Nanobody designs against Variovorax lipid A deacylase

Target, lipid A deacylase from Variovorax: MSNALSSPNFSAPWRRSLKAATWLCLGLCLSHAGDTAAQAFAPPDSAFVQAGSSHGTRTLTVGLSWDLPYRWQLGPGELSSYLEASYAYWQIQSADRSGLSHLSQLALVPVLRYRPADGASPWFFETGLGVTATSSVYKTRQKSFSTSFNFSTHLAVGRSFGEQRRHEIALRLEHFSNAGIKHPNPGENFVQIRYARRF

Starting nanobody, numbered sequentially along the chain: QVKLEESGGGLVQAGGSLRLSCAASGRISSIYSMGWFRQTPGKERELVAAIKSTRGRTHYADSVKGRFTISRDNAKSTVYLQMNSLKPEDTAVYYCAAQLAPFSPAYWGPGTQVTVSS

Predicted structure:
């Protein structure tokens, strides 16, 4: 690994997260605006489908990712980066216990991925910190959020397989909360299984 | 600030070959994608070929597949376009472009003329 350092810009990571949200919105708009130079330069590098569960809430997520050029050596392995954008459908047991409710979520998440053995291992570990927005405030029988904008953080372990490591399966633990911006802020934790296909 | 400089353009007979080079200089930390666009008078710029910094994944316009090859020298932040079996329709100003991040605005070079005579 010869070019380990990120941009010389040492700006705080959370200000970079706002810029990342702007890029997601631009990407979605450009996909609807037709053939542009930005679309030609930014085809996604993988797509994924993911299912998750927490306390009577179930999710189905689809998304795209873009590999970023930032890589580092870390001990015996390689740290790499990518940006992920996703849509999730949440099926929620209603707070009044009369049935099910639902919401839609959009997310934009920069992710760090670690692969042992200088990147040669089929195993990988991930962590990410990003932003999400839901169509309404999340409420369950046991919990009530106070915001439709929330942060996402996650850890994952996964394995690549197939030729050129094009297939990936991962087990994920993801946490959503507003980081105390507004109360109540109980947070929610999901266990998730993801399949990704690299292009 | 990123500056792009193209070289290798010129006049060539149909069926011939040219190799374009584009060197990136300035405040370069990482380049996400580099590529070549071309423009004929009265038309919009169109993508010819692009290469991503990660994994070297390439993309080509249908009109040039099989004839043009894009490649990258990772150590020099330089991208090349090998143009074989040139046709008069390939006559255009060829521009190098670079992005530092997905969906960011591209940096553009000043362009180099390629003219293919029949």

All structures and binding effects described here are computed predictions that only experiments could confirm.

1. The edit F103T replaces a CDR3 phenylalanine that rests against target W66. The design ranks far lower than the parent sequence (the best so far, here the starting nanobody) and is dropped. No reliable binding pose emerges. A small, polar threonine probably cannot replace the broad nonpolar face that phenylalanine offers to tryptophan.

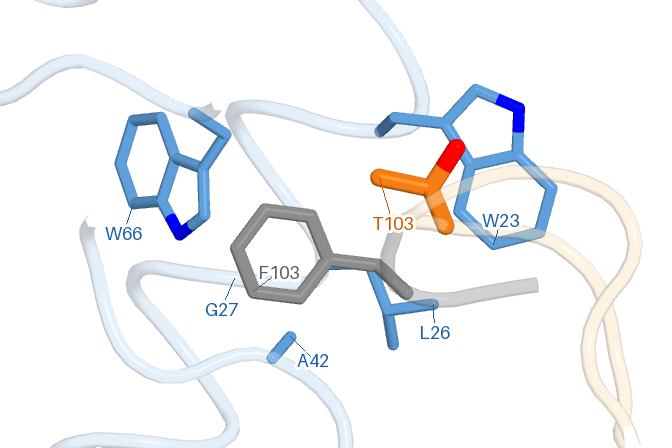
F103T, overlaid on the earlier design's pose near target W23, L26, G27, A42 and W66, with the old side chain in gray, the new one in orange and target residues in blue. Here and below, any dashes link polar atoms that lie close in one sampled model; the text counts only contacts that most of the models share.

2. Two edits are combined: S30Y in CDR1, where serine touches target P69, and F103W, at the contact with target W66. This design ranks far worse, so the parent sequence stays. The complex cannot be modelled with confidence. Both side chains grow and either could crowd the interface, but their effects cannot be separated.

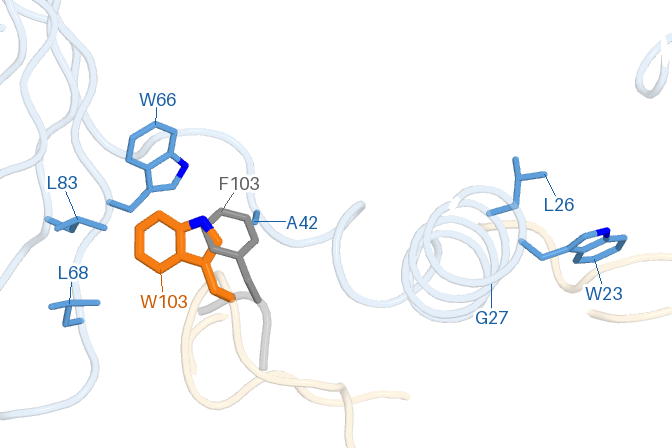
F103W with target W23, L26, G27, A42, W66, L68 and L83.

3. A101L alters a CDR3 alanine that has no stable contact with the target. The design ranks higher and becomes the parent sequence. The leucine lies against target Y70, suggesting that its longer nonpolar side chain reaches a surface that alanine leaves uncovered.

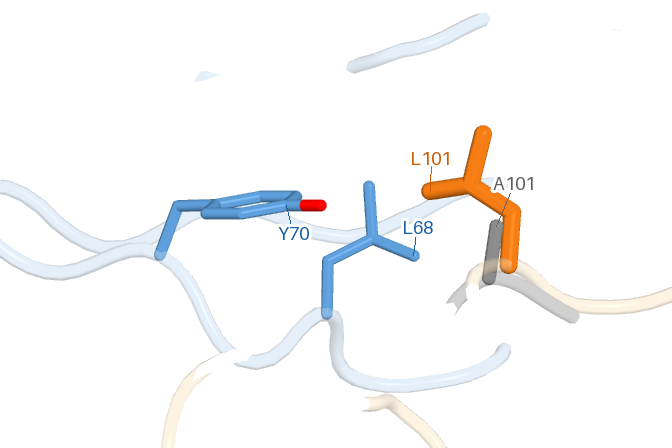
A101L with target L68 and Y70.

4. Y32Q changes a CDR1 tyrosine lying against target A42 and W66, while S104R changes a CDR3 serine with no lasting target contact. The pair ranks lower and is not kept. Binder Q32 hydrogen-bonds to the backbone of target D67, and the backbone of binder R104 bonds to target H32. Binder T54, F103 and W108 also gain contacts, with target D67, H32 and A37 respectively. These additions may not repay the loss of the tyrosine's packing, although the arginine could also be responsible.

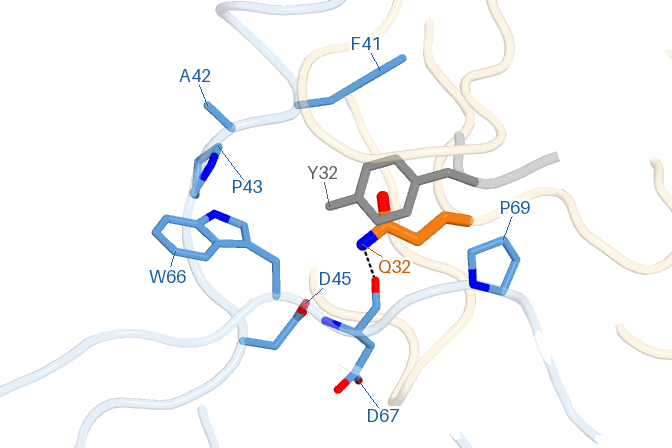
Y32Q with target F41, A42, P43, D45, W66, D67 and P69.

5. In CDR2, T54G removes a side chain at a position that touches target D67 and hydrogen-bonds to the backbone of L68. It is paired with P102V in CDR3, where proline nestles against target W66, L68 and L83. The result ranks far lower, leaving the parent sequence unchanged. The glycine holds no steady contact, and the valine keeps W66 and L68 but misses L83. Binder Y32 trades its packing on target W66 for a hydrogen bond to the D67 backbone. Both edits reduce contact and may loosen their loops, so either could explain the drop.

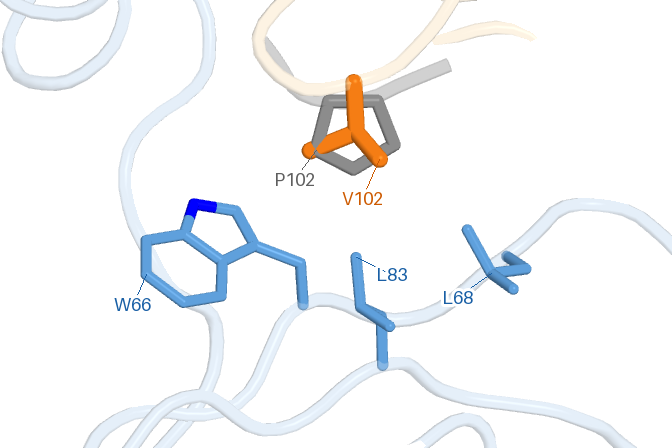
P102V with target W66, L68 and L83.

6. F103Q substitutes glutamine for the ring that, in the parent sequence, contacts target W66 and L83. The design ranks far worse and is discarded. Its position on the target is uncertain. As with threonine, a polar side chain seems a poor match for these hydrophobic neighbours.

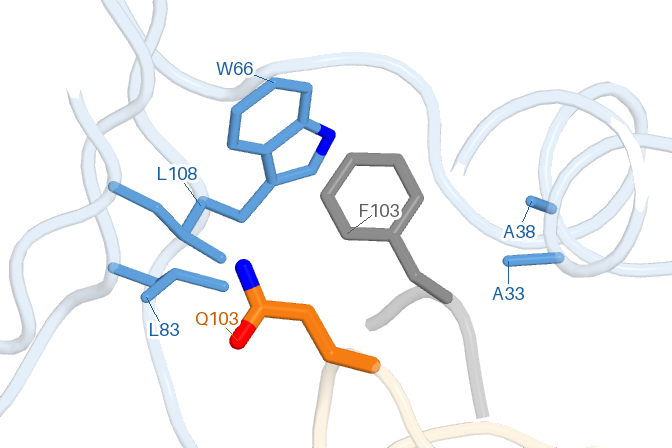
F103Q, overlaid on the earlier design's pose near target A33, A38, W66, L83 and L108.

7. A98G changes a CDR3 alanine that only grazes target F41, and F103L changes the phenylalanine against target W66 and L83. Together they rank lower, and neither is carried forward. The glycine still grazes F41, while the leucine retains W66 but not L83. Binder R57 loses its hydrogen bond to the backbone of target P44, and binder L101 leaves target Y70. Leucine may fill the site less well than a flat ring, though added flexibility from the glycine could contribute.

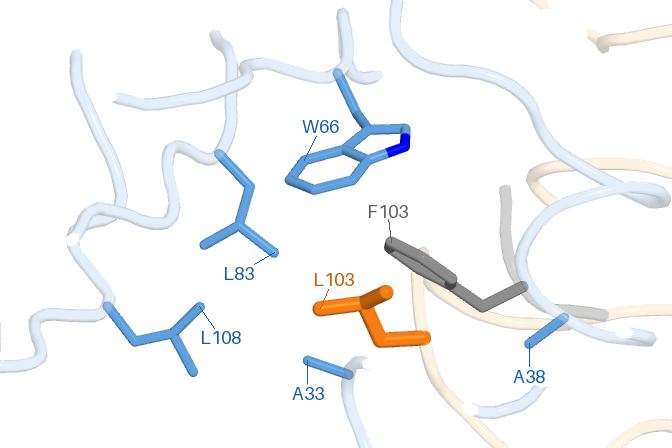
F103L with target A33, A38, W66, L83 and L108.

8. S33A removes the hydroxyl from a CDR1 serine that sits against target F41. This design ranks better and takes over as the parent sequence, now carrying A101L and S33A. Alanine makes the same contact, so no new interaction explains the gain. A plain methyl group plausibly suits the aromatic ring better than a hydroxyl, which is costly to shield from water.

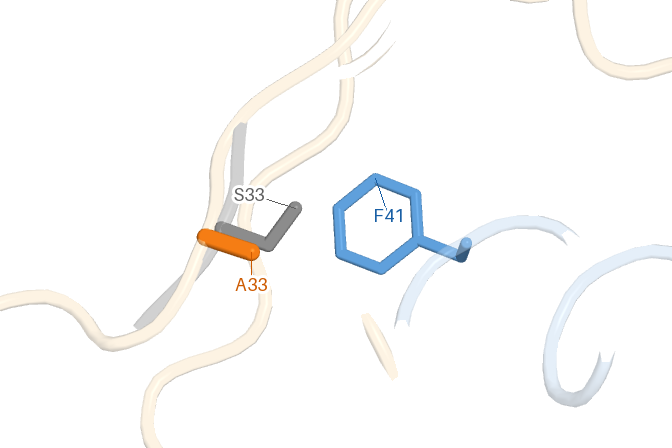
S33A with target F41.

9. T54N, at the CDR2 contact with target D67, is combined with P102V, at the proline touching target W66, L68 and L83. The combination ranks far lower and is set aside. The asparagine touches D67 and L68 and hydrogen-bonds to target R71, but the valine retains only W66. Binder F37, A106 and W108 pick up contacts around target D35 and T36, while binder A97 loses target F41. Both designs containing P102V lose the L83 contact and fare poorly, which casts suspicion on that edit, although it is never tested alone.

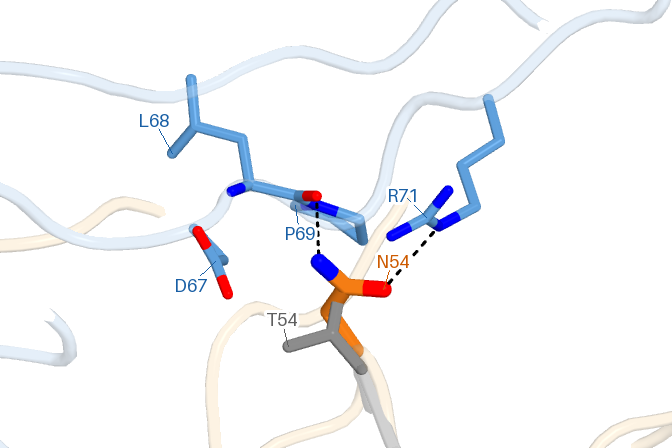
T54N with target D67, L68, P69 and R71.

10. P102Y on its own exchanges the proline beside target W66, L68 and L83 for tyrosine. It ranks far worse than the parent sequence, which is retained. No dependable pose is found. Taken with the valine designs, this suggests that the site depends on proline's compact shape, its restraint of the CDR3 backbone, or both.

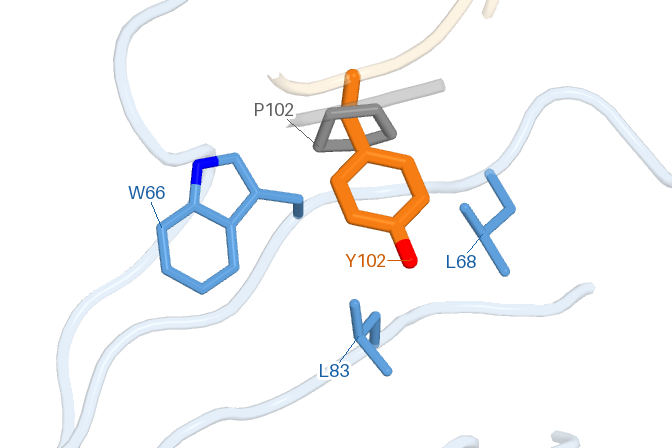
P102Y with target W66, L68 and L83.

11. Both edits here lie in CDR2: T54V, where threonine touches target D67, and R57K, where arginine forms a salt bridge with target D45 and rests on F199. The design ranks about level with the parent sequence and does not replace it. Valine extends the contact from D67 to target L68 and P69, while lysine keeps the salt bridge but loses F199. A gain and a loss may cancel, or both edits may matter little.

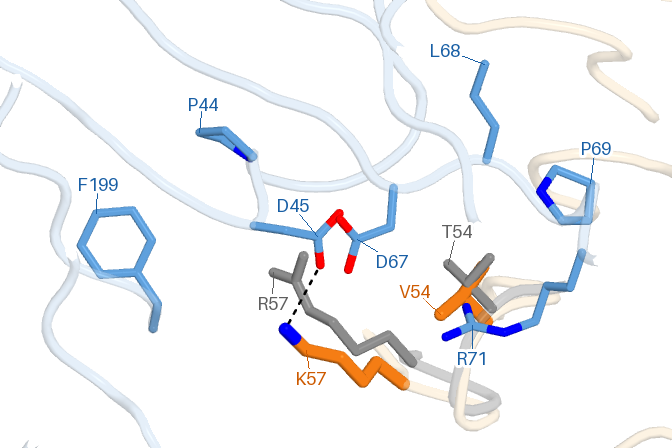
T54V and R57K with target P44, D45, D67, L68, P69, R71 and F199.

12. T54V, again at the contact with target D67, is now paired with K52S. This CDR2 lysine lies against target P43 and D45, hydrogen-bonding to the backbone of the first and forming a salt bridge with the second. The design ranks higher, and both edits enter the parent sequence. The serine only brushes target A42, while the valine covers D67, L68 and P69. Binder R55 gains a salt bridge to D45 as R57 gives up its own and settles on P43, and binder L101 gains target L68. Removing the lysine may let the arginines rearrange while valine adds nonpolar contact, but neither edit is isolated.

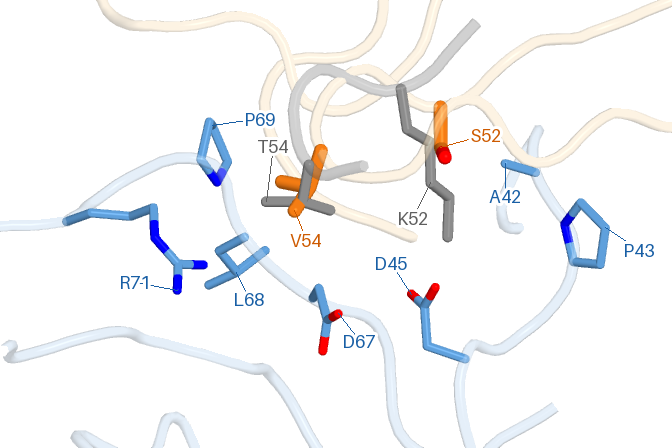
K52S and T54V with target A42, P43, D45, D67, L68, P69 and R71.

13. R57Y replaces the CDR2 arginine that lies on target P43 and hydrogen-bonds to the P44 backbone, and S104Y replaces a CDR3 serine that just reaches target L28. The pair ranks far lower and is not adopted. Binder Y57 bonds instead to the backbone of target F199, and Y104 only skims target A37. Binder A33 regains contact with target F41, but F103 loses its backbone hydrogen bond to target Q39. Weaker anchoring of either loop could account for the result.

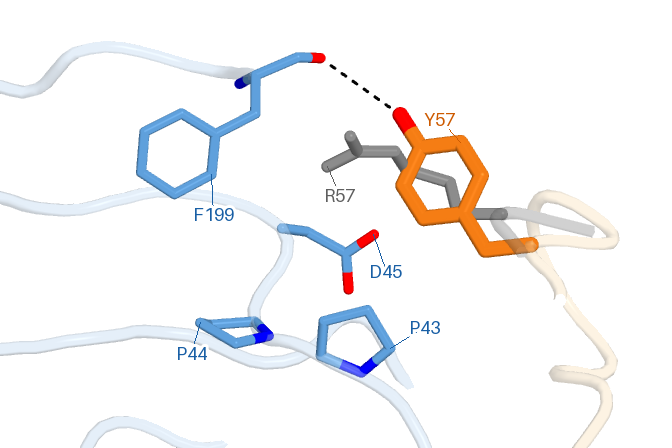
R57Y with target P43, P44, D45 and F199.

14. G35L adds a side chain at the end of CDR1, where glycine makes only marginal contact with target F41. The design ranks far worse, so the glycine stays. Leucine makes no more contact with F41, and the nanobody shifts on the target. Binder L47 and H59 now meet F41 and R57 regains target D45, but binder F37 loses F41, Y32 loses its bond to the target A42 backbone, and R57 leaves P43. The leucine probably takes up room needed to seat F41.

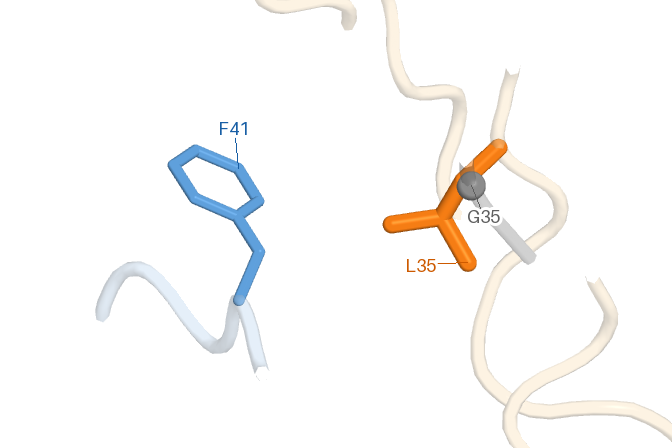
G35L with target F41.

15. F103I changes the CDR3 residue that now rests on target Q39, A40 and W66 and shares a backbone-to-backbone hydrogen bond with Q39. This ranks far lower, and the parent sequence stands. Isoleucine gives up those contacts and touches target L108 instead. Binder A106 loses target F41, while A33 gains it. Hydrophobicity alone appears insufficient here, consistent with a need for phenylalanine's particular size and flat shape.

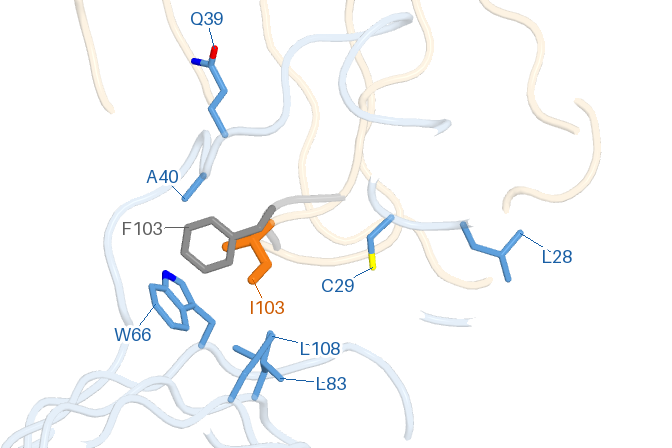
F103I with target L28, C29, Q39, A40, W66, L83 and L108.

The best design overall is design 12, which carries S33A, K52S, T54V and A101L. It ranks far higher than the starting nanobody, and its interface is predicted with confidence.

Final sequence: QVKLEESGGGLVQAGGSLRLSCAASGRISSIYAMGWFRQTPGKERELVAAISSVRGRTHYADSVKGRFTISRDNAKSTVYLQMNSLKPEDTAVYYCAAQLLPFSPAYWGPGTQVTVSS

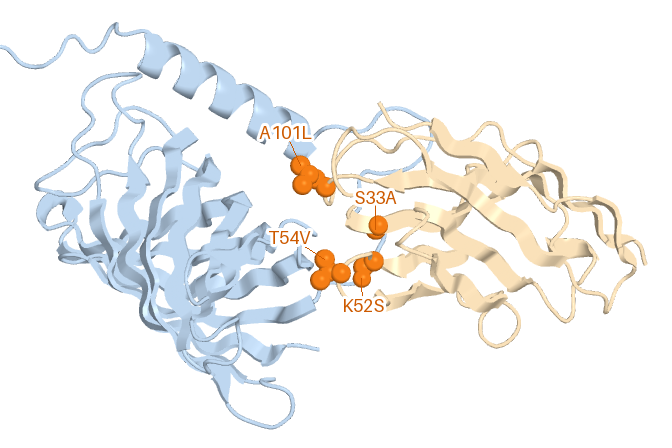
The whole final complex, with the target in pale blue, the binder in pale orange and side chains that differ from the start as orange spheres.

The predictions favor a binder that closely fits two largely nonpolar features of this target. The first is target F41, surrounded by binder F37, A50, A97, Q99 and A106, with Q99 and Y32 hydrogen-bonding to the nearby target backbone. Small residues are preferred beside it, namely alanine at binder position 33 and glycine at 35. The second is the patch of target W66, L68 and L83, where the models favor proline at 102, phenylalanine at 103 and, less conclusively, tyrosine at 32. Along the adjoining target loop from L68 to Y70, leucine at 101 improves the ranking, and valine at 54 does so together with serine at 52.

At the polar edge, the favored arrangement has binder R55 paired with target D45, despite the like charge of nearby target R198, and binder R57 bonded to the target P44 backbone. Lysine at 52 is dispensable in that setting. The predictions argue against bulk at 35, against replacing P102 or F103, and against trading established nonpolar packing for extra hydrogen bonds.